# Editing a nanobody against a bacterial DUF3168 protein

The target is a bacterial DUF3168 domain-containing protein.

Target sequence: MDELIKAIVSKLSGSALSTDVNGRVYLDRAPDSCEFPYIVFFVVSSVPDWMFTERFEDTMIQFSLFSNSESAVEITTMLKDLKSLFDDCSLTITSDTLVWFRRQNIATMVEDITTTAGAQAVKHYAVDYEAKVQTD

Starting nanobody, numbered sequentially along the chain: EVQLVESGGGVVQPGGSLRLSCVASRISYPPLAIAWYRQTPGNQRDWLATISLDGTPNYADSVKGRFTVSRDNAKNTVYLQMNSLRPEDTALYYCRDETLQYWGQGTLVTVSS

The predicted pose of the binder on its target:
Amino acid sequence: MDELIKAIVSKLSGSALSTDVNGRVYLDRAPDSCEFPYIVFFVVSSVPDWMFTERFEDTMIQFSLFSNSESAVEITTMLKDLKSLFDDCSLTITSDTLVWFRRQNIATMVEDITTTAGAQAVKHYAVDYEAKVQTD
Amino acid sequence: EVQLVESGGGVVQPGGSLRLSCVASRISYPPLAIAWYRQTPGNQRDWLATISLDGTPNYADSVKGRFTVSRDNAKNTVYLQMNSLRPEDTALYYCRDETLQYWGQGTLVTVSS
Repeated sequence: MDELIKAIVSKLSGSALSTDVNGRVYLDRAPDSCEFPYIVFFVVSSVPDWMFTERFEDTMIQFSLFSNSESAVEITTMLKDLKSLFDDCSLTITSDTLVWFRRQNIATMVEDITTTAGAQAVKHYAVDYEAKVQTD
Repeated sequence: EVQLVESGGGVVQPGGSLRLSCVASRISYPPLAIAWYRQTPGNQRDWLATISLDGTPNYADSVKGRFTVSRDNAKNTVYLQMNSLRPEDTALYYCRDETLQYWGQGTLVTVSS
């Protein structure tokens, strides 16, 4: 687990975004019985970027927002709070320096999930951020 | 890295009570999502309860009404109050940080006469 992931979780603590999901934030995978709404985040890719005398890593992080509300109000509130918290944010990363944290993409989708109560539509917003970290 | 340490396990008679603690250390923020599990030998770990950031609990049917989960965010601590204990509650009890998927070391609870 690199220190970038820990810094992201630290940033979420006390945020409006963490309140939106009542702390339901998970690395890689949510528990099978997880209630909505929730967030899953994970590393999409991590690429070293050697620039002359300095060493950098370019890491793509996805935040996947999940809501089963019939209205889009819940998930769009989560998206607004995600942007407010992370767009061009600073992070304190042990032993490394954040150069930037930038949103790259938003993909929106609706997934049908069958539950014991019948079919349920789940809204899923996948939001990609690039973290450029100086690691030297 | 986060370190989870459970405590409060021990030997208790049927019908008794125990309070387990899970302290999250080496982090400067309260845990976002914490759950309790238990495990008997030869079986998978069973989910018991989850506590949300605001202190709202969720329980497995097997323990609902007997166990109470709570949290003290100022101390980065989550508690499991176990009442009306039965011999089948004998297990190794774990807390887990569900956000980062870290397990504690476990605390043993033995319910016997």

Nothing here has been measured: all structures and effects on binding are model predictions.

## Round 1

The nanobody carrying Ser28→Thr, Pro30→Lys, Ile34→Val and Asp54→Asn is predicted to bind worse than the baseline, here the starting design. Asn54 retains a hydrogen bond to the target's Asn22, but the backbone bonds from binder positions 53 and 54 disappear. Binder Tyr29 also loses its packing against target Ser10 and Ser13. These losses may outweigh new links from binder Thr28 to Ser10 and from binder Arg26 to the target's Glu3.

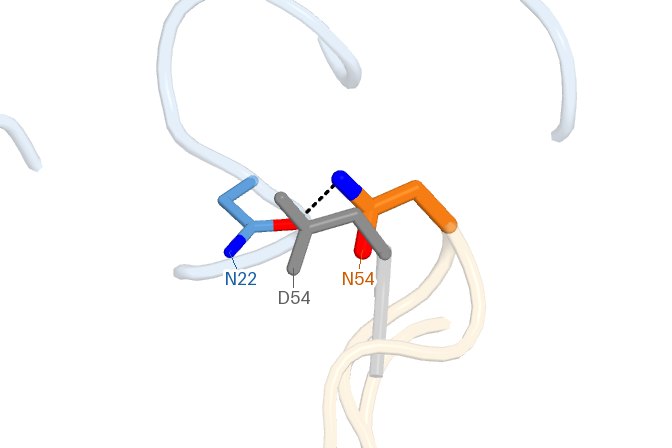
Asp54→Asn beside target Asn22, with the old side chain gray, the new one orange and the target blue. These views use one predicted model apiece and draw its polar contacts as dashes; the text goes by what most predictions agree on, which may be fewer bonds.

## Round 2

Together, Leu32→Tyr, Ala33→Asp, Asp54→Glu and Thr56→Val have a strongly unfavorable predicted effect on binding. The variant cannot be placed reliably, so only the old contacts offer clues. Leu32, in the binder's CDR1, rests against target Gly23 and Val25, where tyrosine may be too bulky. Asp33 also introduces a charge at a position that skims target Gly23 and Tyr26.

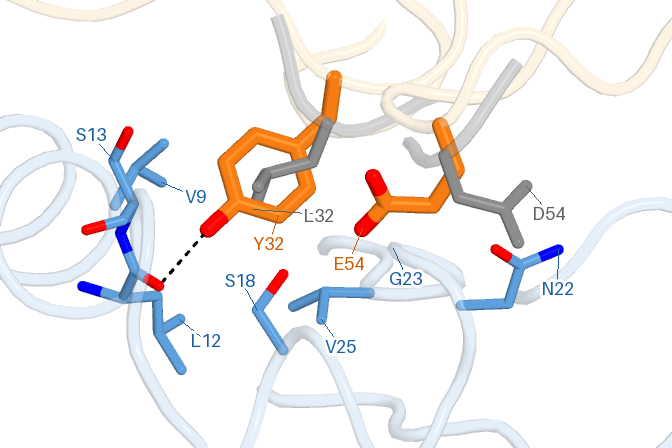
Leu32→Tyr and Asp54→Glu, with target Asn22, Gly23 and Val25.

## Round 3

Against the baseline, Tyr29→Trp, Pro30→Lys, Glu98→Met and Thr99→Pro are predicted to leave a far poorer binder, with no dependable binding mode. In the baseline, CDR3's Thr99 contacts target Val9 and hydrogen-bonds to the strand backbone at Val25 and Leu27. Proline has neither a hydroxyl nor a backbone NH, making it a likely, though not isolated, cause.

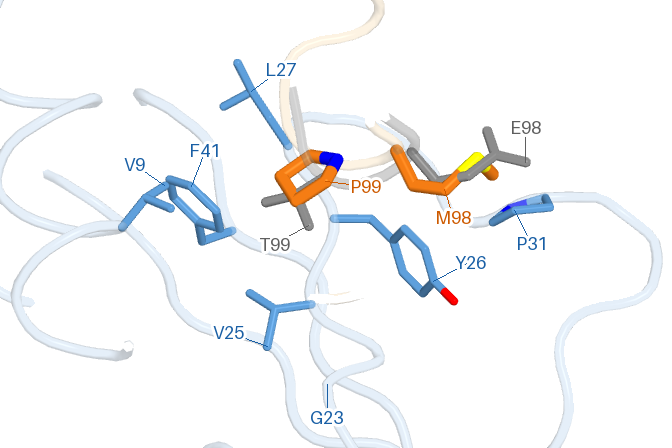
Thr99→Pro and Glu98→Met, overlaid on the baseline pose near target Val25, Tyr26 and Leu27.

## Round 4

With Ser28→Arg, Tyr29→Lys, Ser52→Val and Leu53→Ile, computed affinity falls far below the baseline, and the orientation becomes uncertain. Binder Tyr29 normally covers Val9 and Ser10 on the target's helix and Ser13 just beyond, and flexible, charged lysine is probably a poor substitute for its ring. The β-branched replacements in CDR2 could also disturb the backbone bond between binder position 53 and target Asn22.

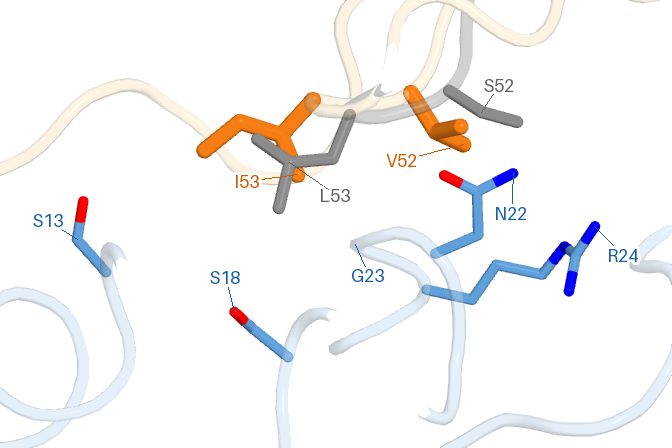
Leu53→Ile and Ser52→Val, superposed on the baseline pose by target Asn22, Gly23 and Arg24.

## Round 5

The variant with Tyr29→His, Pro30→Ser, Leu32→Ser and Leu100→Gln is a much worse binder than the baseline in the prediction, and no credible complex emerges. Binder Leu32 and Leu100 ordinarily supply greasy surface to the target, the first at Val25 and the second at Val9 and Leu27. Making both polar, while shrinking the ring at 29, plausibly strips away much of the hydrophobic contact.

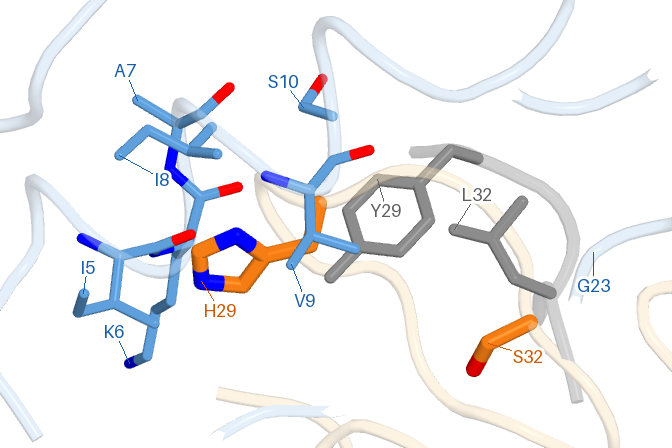
Leu32→Ser and Tyr29→His, set onto the baseline pose near target Val9, Ser10 and Gly23.

## Round 6

The combination Ser28→Arg, Pro30→Tyr, Leu32→Asp and Tyr102→Trp is computed to be highly unfavorable, leaving the docking unresolved. Binder positions 28, 30 and 102 have little or no baseline contact, so suspicion falls on Asp32. A carboxylate against target Gly23 and Val25 would shed water with no positive partner to compensate.

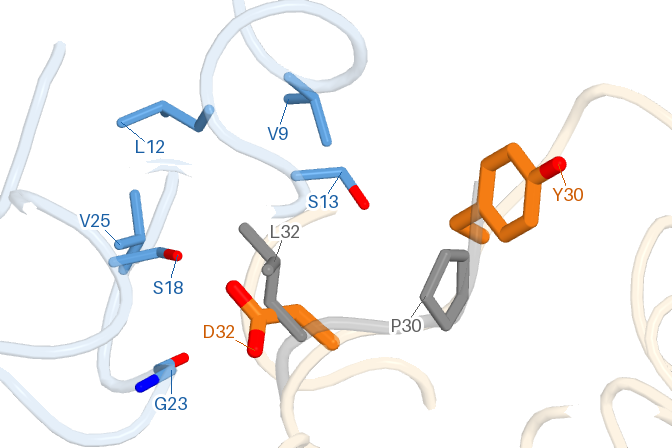
Leu32→Asp and Pro30→Tyr, overlaid on the baseline pose with target Ser13, Gly23 and Val25.

## Round 7

Tyr29→His, Leu32→Tyr, Ser52→Asn and Glu98→Leu are predicted to leave the nanobody binding far more poorly, again without a trustworthy placement. The CDR1 edits repeat ones from rounds 2 and 5 with different partners, adding to the suspicion that the target surface from Val9 to Val25 suits the original tyrosine and leucine. Replacing binder Glu98, which lies against target Tyr26, may contribute too.

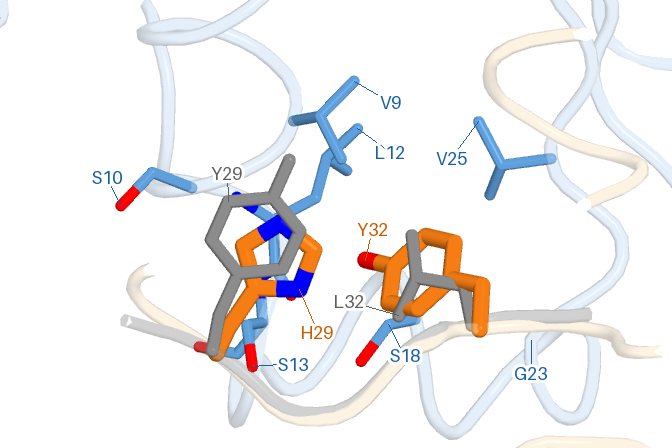
Leu32→Tyr and Tyr29→His, superposed on the baseline pose beside target Val9, Ser13 and Val25.

## Round 8

For Tyr29→Leu, Ser52→Leu, Thr99→Gly and Tyr102→Asn, modelled affinity is far lower than the baseline's, and the arrangement is indeterminate. Glycine could still make backbone bonds, but it lacks the side chain with which binder Thr99 meets target Val9 and Val25, and it may loosen CDR3. Leu29 keeps hydrophobic character but gives up the flat ring facing the target's helix.

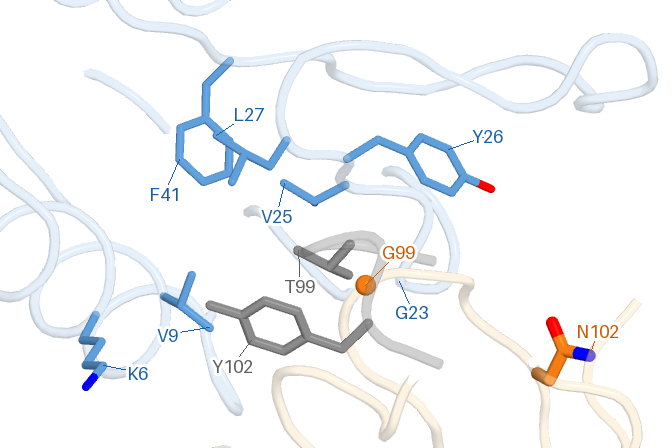
Thr99→Gly and Tyr102→Asn, with target Lys6, Val9, Val25 and Leu27.

## Round 9

The Ser28→Thr, Asp54→Glu, Asn58→Ser and Gln101→Asn variant is predicted to be much worse than the baseline, with no convincing fit. Though conservative, the edits alter the reach of binder side chains that hydrogen-bond to the target: Asp54 to Asn22, Asn58 to Glu35 and Gln101 to the Leu27 backbone. The old contacts do not reveal why the loss is so large.

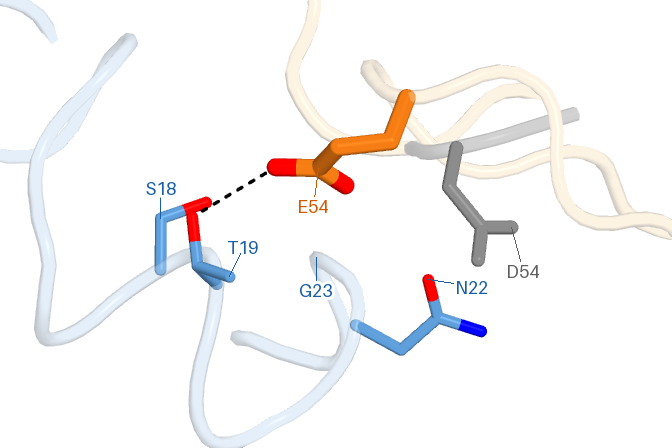
Asp54→Glu near target Ser18, Asn22 and Gly23.

## Round 10

The set Ser28→Ala, Leu53→Pro, Glu98→Trp and Thr99→Asp is unfavorable for predicted binding, and the nanobody docks differently. Trp98 takes over the backbone bond to target Leu27 and spreads across Val9, Leu12, Ser13 and Val25, while Pro53 moves to target Lys6 and Val9. Asp99 loses the threonine's contacts and sits near the target's Asp28, where repulsion may offset what the tryptophan gains.

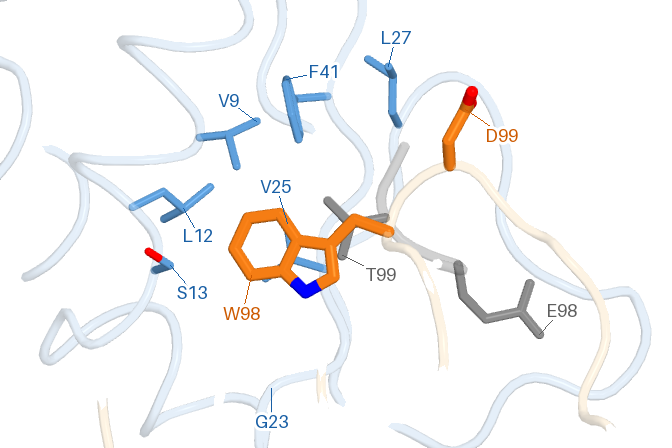
Glu98→Trp and Thr99→Asp, with target Val9, Leu12, Val25 and Leu27.

## Round 11

Relative to the baseline, Leu53→His, Asp54→His, Thr99→Met and Gln101→Ile are expected to weaken binding greatly. No reliable complex is obtained. Methionine is longer than binder Thr99 and has no hydroxyl for the target's Val25 backbone, so it probably fits this strand badly. The paired histidines also change the part of CDR2 that meets target Asn22 and Gly23.

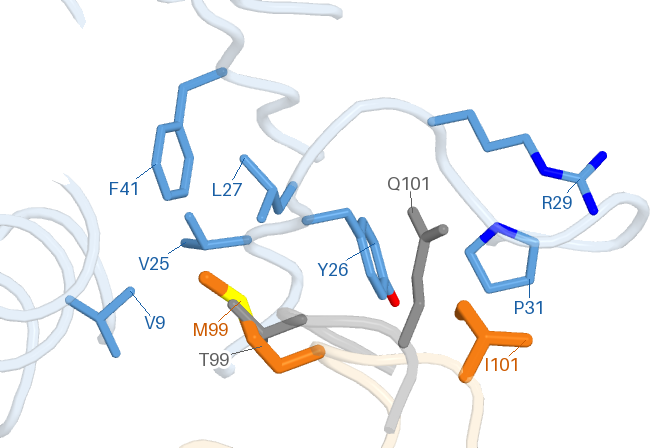
Thr99→Met and Gln101→Ile by target Val25, Tyr26 and Leu27.

## Round 12

With Tyr29→Thr, Pro30→Asn, Leu32→Ser and Asp54→Tyr, predicted affinity is far lower, and the binding mode is undefined. Small hydroxyl-bearing residues replace binder Tyr29 and Leu32, presumably leaving target Val9 and Val25 poorly covered. Any separate effect of Asn30 or of the bulky Tyr54 is hidden.

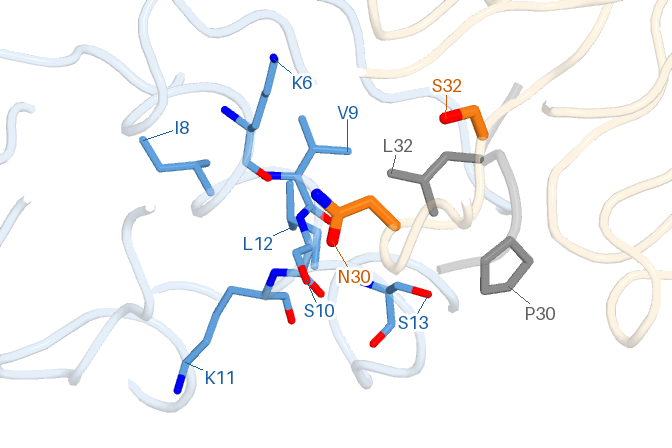
Leu32→Ser and Pro30→Asn, overlaid on the baseline pose near target Val9, Leu12 and Ser13.

## Round 13

The variant with Ser28→Thr, Pro30→Asn, Asp54→Gly and Gln101→Lys is predicted to bind better than the baseline, which it replaces with all four edits. Asn30 makes a backbone hydrogen bond with target Ser13, which proline only grazed. Lys101 keeps the bond to the target's Leu27 backbone and adds that of Arg29. Binder Leu32 and Leu53 trade target Gly23 for Ser13, with Leu32 also reaching Leu12.

Thr28 and Gly54 make no lasting contact, and binder positions 53 and 54 give up their bonds to target Asn22, so those bonds appear dispensable. Unlike in round 12, Asn30 here accompanies an intact Tyr29 and Leu32.

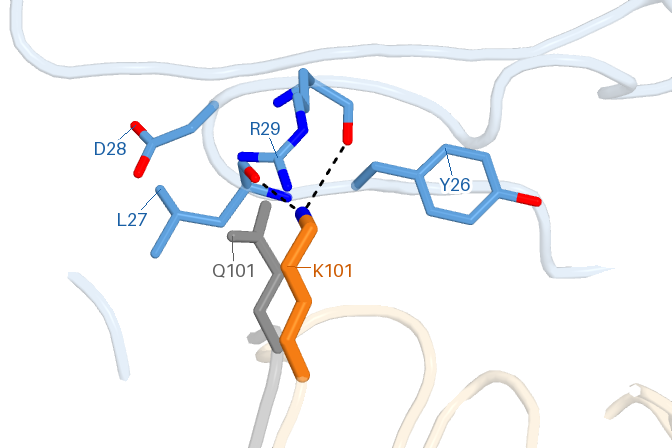
Gln101→Lys alongside target Tyr26, Leu27, Asp28 and Arg29.

## Round 14

Ser52→Gly, Leu53→Thr, Asn58→Leu and Leu100→Ser have an unfavorable computed effect relative to the new baseline. The nanobody relocates: Thr53 hydrogen-bonds to target Gln62 and contacts Met109 and His124, while Leu58 meets target Ser45 and Met60. Binder Ser52's bond to target Asn22 and Leu100's packing against Val9 and Leu27 are gone, suggesting that they help hold the original site.

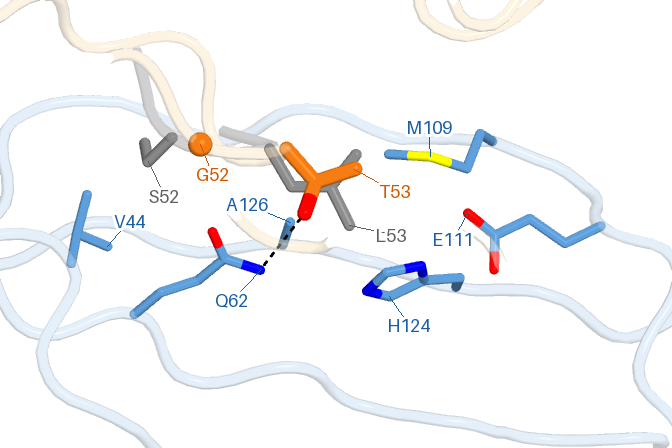
Leu53→Thr and Ser52→Gly, with the old binder laid onto the new pose near target Gln62, Met109 and His124.

## Round 15

Against the baseline, Ala33→Leu, Asn58→Asp, Lys101→Gly and Tyr102→Asn are predicted to leave a better binder, and all four are carried forward. Where alanine just brushed target Gly23, Leu33 nestles against Gly23, Arg24 and Tyr26. This added nonpolar contact is the likeliest source of the gain, although it is not tested alone.

The other changes look neutral or costly. Asp58 lies near the target's like-charged Glu35, Gly101 forfeits the lysine's hydrogen bonds, and Asn102 has no stable contact. Binder Thr99 and Leu100 also withdraw from target Val9, and Thr99 from Phe41.

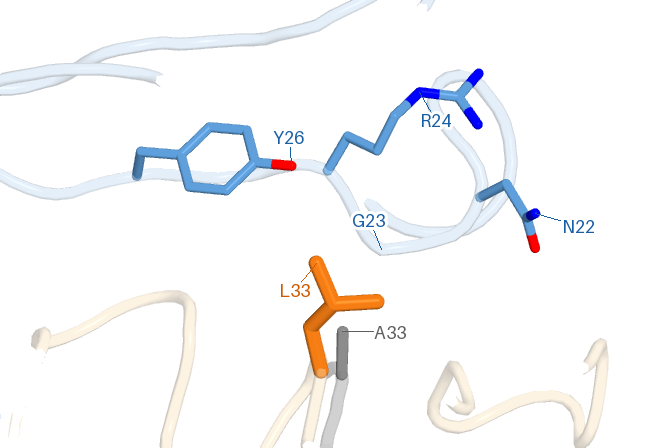
Ala33→Leu with target Asn22, Gly23, Arg24 and Tyr26.

## Round 16

For Tyr29→Ser, Asn30→Gly, Leu32→Phe and Leu100→Ile, modelled affinity is far below the updated baseline, with no secure placement. Ser29 removes the ring from the target's helix, and Gly30 may loosen the backbone that bonds to target Ser13. Phe32 is hydrophobic, but may be the wrong shape for the space among target Leu12, Ser13, Gly23 and Val25.

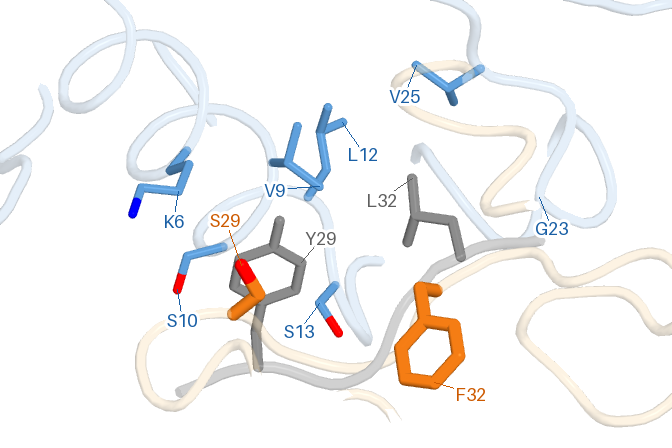
Leu32→Phe and Tyr29→Ser, superposed on the baseline pose near target Val9, Leu12, Ser13 and Val25.

## Round 17

The Arg26→Met, Ile27→Thr, Leu32→Trp and Leu33→Phe variant is a far worse binder than the baseline by prediction, and its position cannot be established. Binder Arg26 and Ile27 only graze target Lys6. The neighboring leucines, by contrast, fit against the target's Gly23 to Tyr26 stretch, which large, rigid rings would probably crowd.

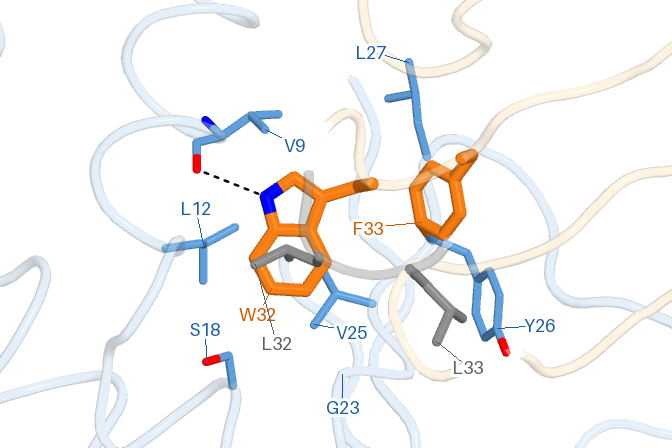
Leu32→Trp and Leu33→Phe beside target Leu12, Gly23, Val25 and Tyr26.

## Round 18

Asn30→Pro, Ile34→Val, Pro57→Thr and Asp58→Asn are together predicted to be strongly unfavorable. Restoring proline removes the backbone bond to target Ser13; binder Tyr29 also loses Ser13, and Ser52 no longer nestles against target Asn22. Asn58 ends the like-charge pairing with target Glu35 but gains no contact. Pro30 is a plausible cause, though Val34 and Thr57, which have no steady target contact, could alter loop shape.

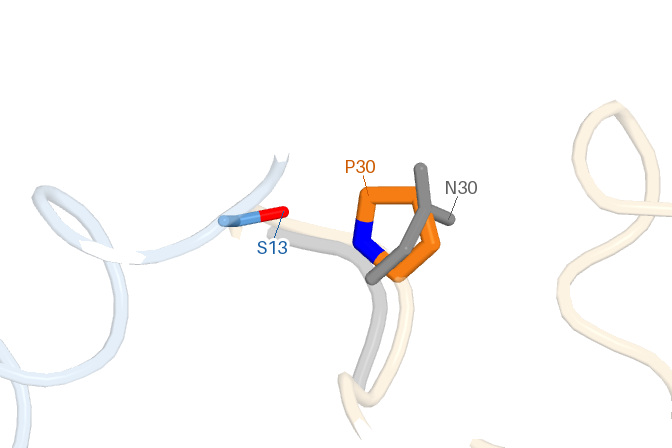
Asn30→Pro next to target Ser13.

## The resulting design and what the target favors

The best design comes from round 15. It has a confidently modelled interface and is predicted to bind far better than the start, from which it differs by Ser28→Thr, Pro30→Asn, Ala33→Leu, Asp54→Gly, Asn58→Asp, Gln101→Gly and Tyr102→Asn.

Final sequence: EVQLVESGGGVVQPGGSLRLSCVASRITYNPLLIAWYRQTPGNQRDWLATISLGGTPDYADSVKGRFTVSRDNAKNTVYLQMNSLRPEDTALYYCRDETLGNWGQGTLVTVSS

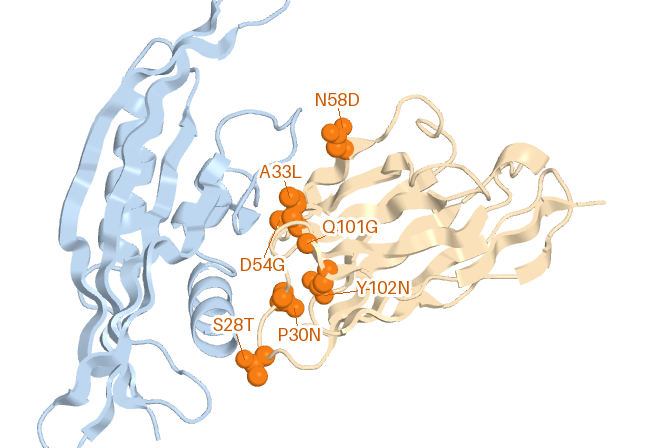
The final complex, with the target pale blue, the binder pale orange and side chains that differ from the start as orange spheres.

Because edits always came in groups, preferences at single positions are inferences. In CDR1, the predictions favor Tyr29 over target Val9, Ser10 and Ser13, and asparagine at 30, whose backbone bond is with Ser13. They also favor medium aliphatic side chains at 32 and 33, with leucines spanning target Leu12, Ser13 and Gly23 to Tyr26.

In CDR3, they favor the small, hydroxyl-bearing Thr99, bonded to the target backbone at Val25 and Leu27, with Leu100 providing hydrophobic contact to Leu27. In CDR2, the small polar Ser52 and Thr56 hydrogen-bond to target Asn22, while Leu53 rests on Ser13. Glycine is tolerated at binder positions 54 and 101. Binder Asp58 and Glu1 lie near target Glu35 and Asp2, respectively, and these like-charge pairings seem tolerated rather than helpful.

The predictions argue against replacing binder Tyr29, Leu32 or Thr99, against aromatic or acidic side chains at 32 and 33, and against polar ones at 100. Above all, they favor closely fitted nonpolar side chains against the target's helix and strand, held in register by hydrogen bonds to its backbone.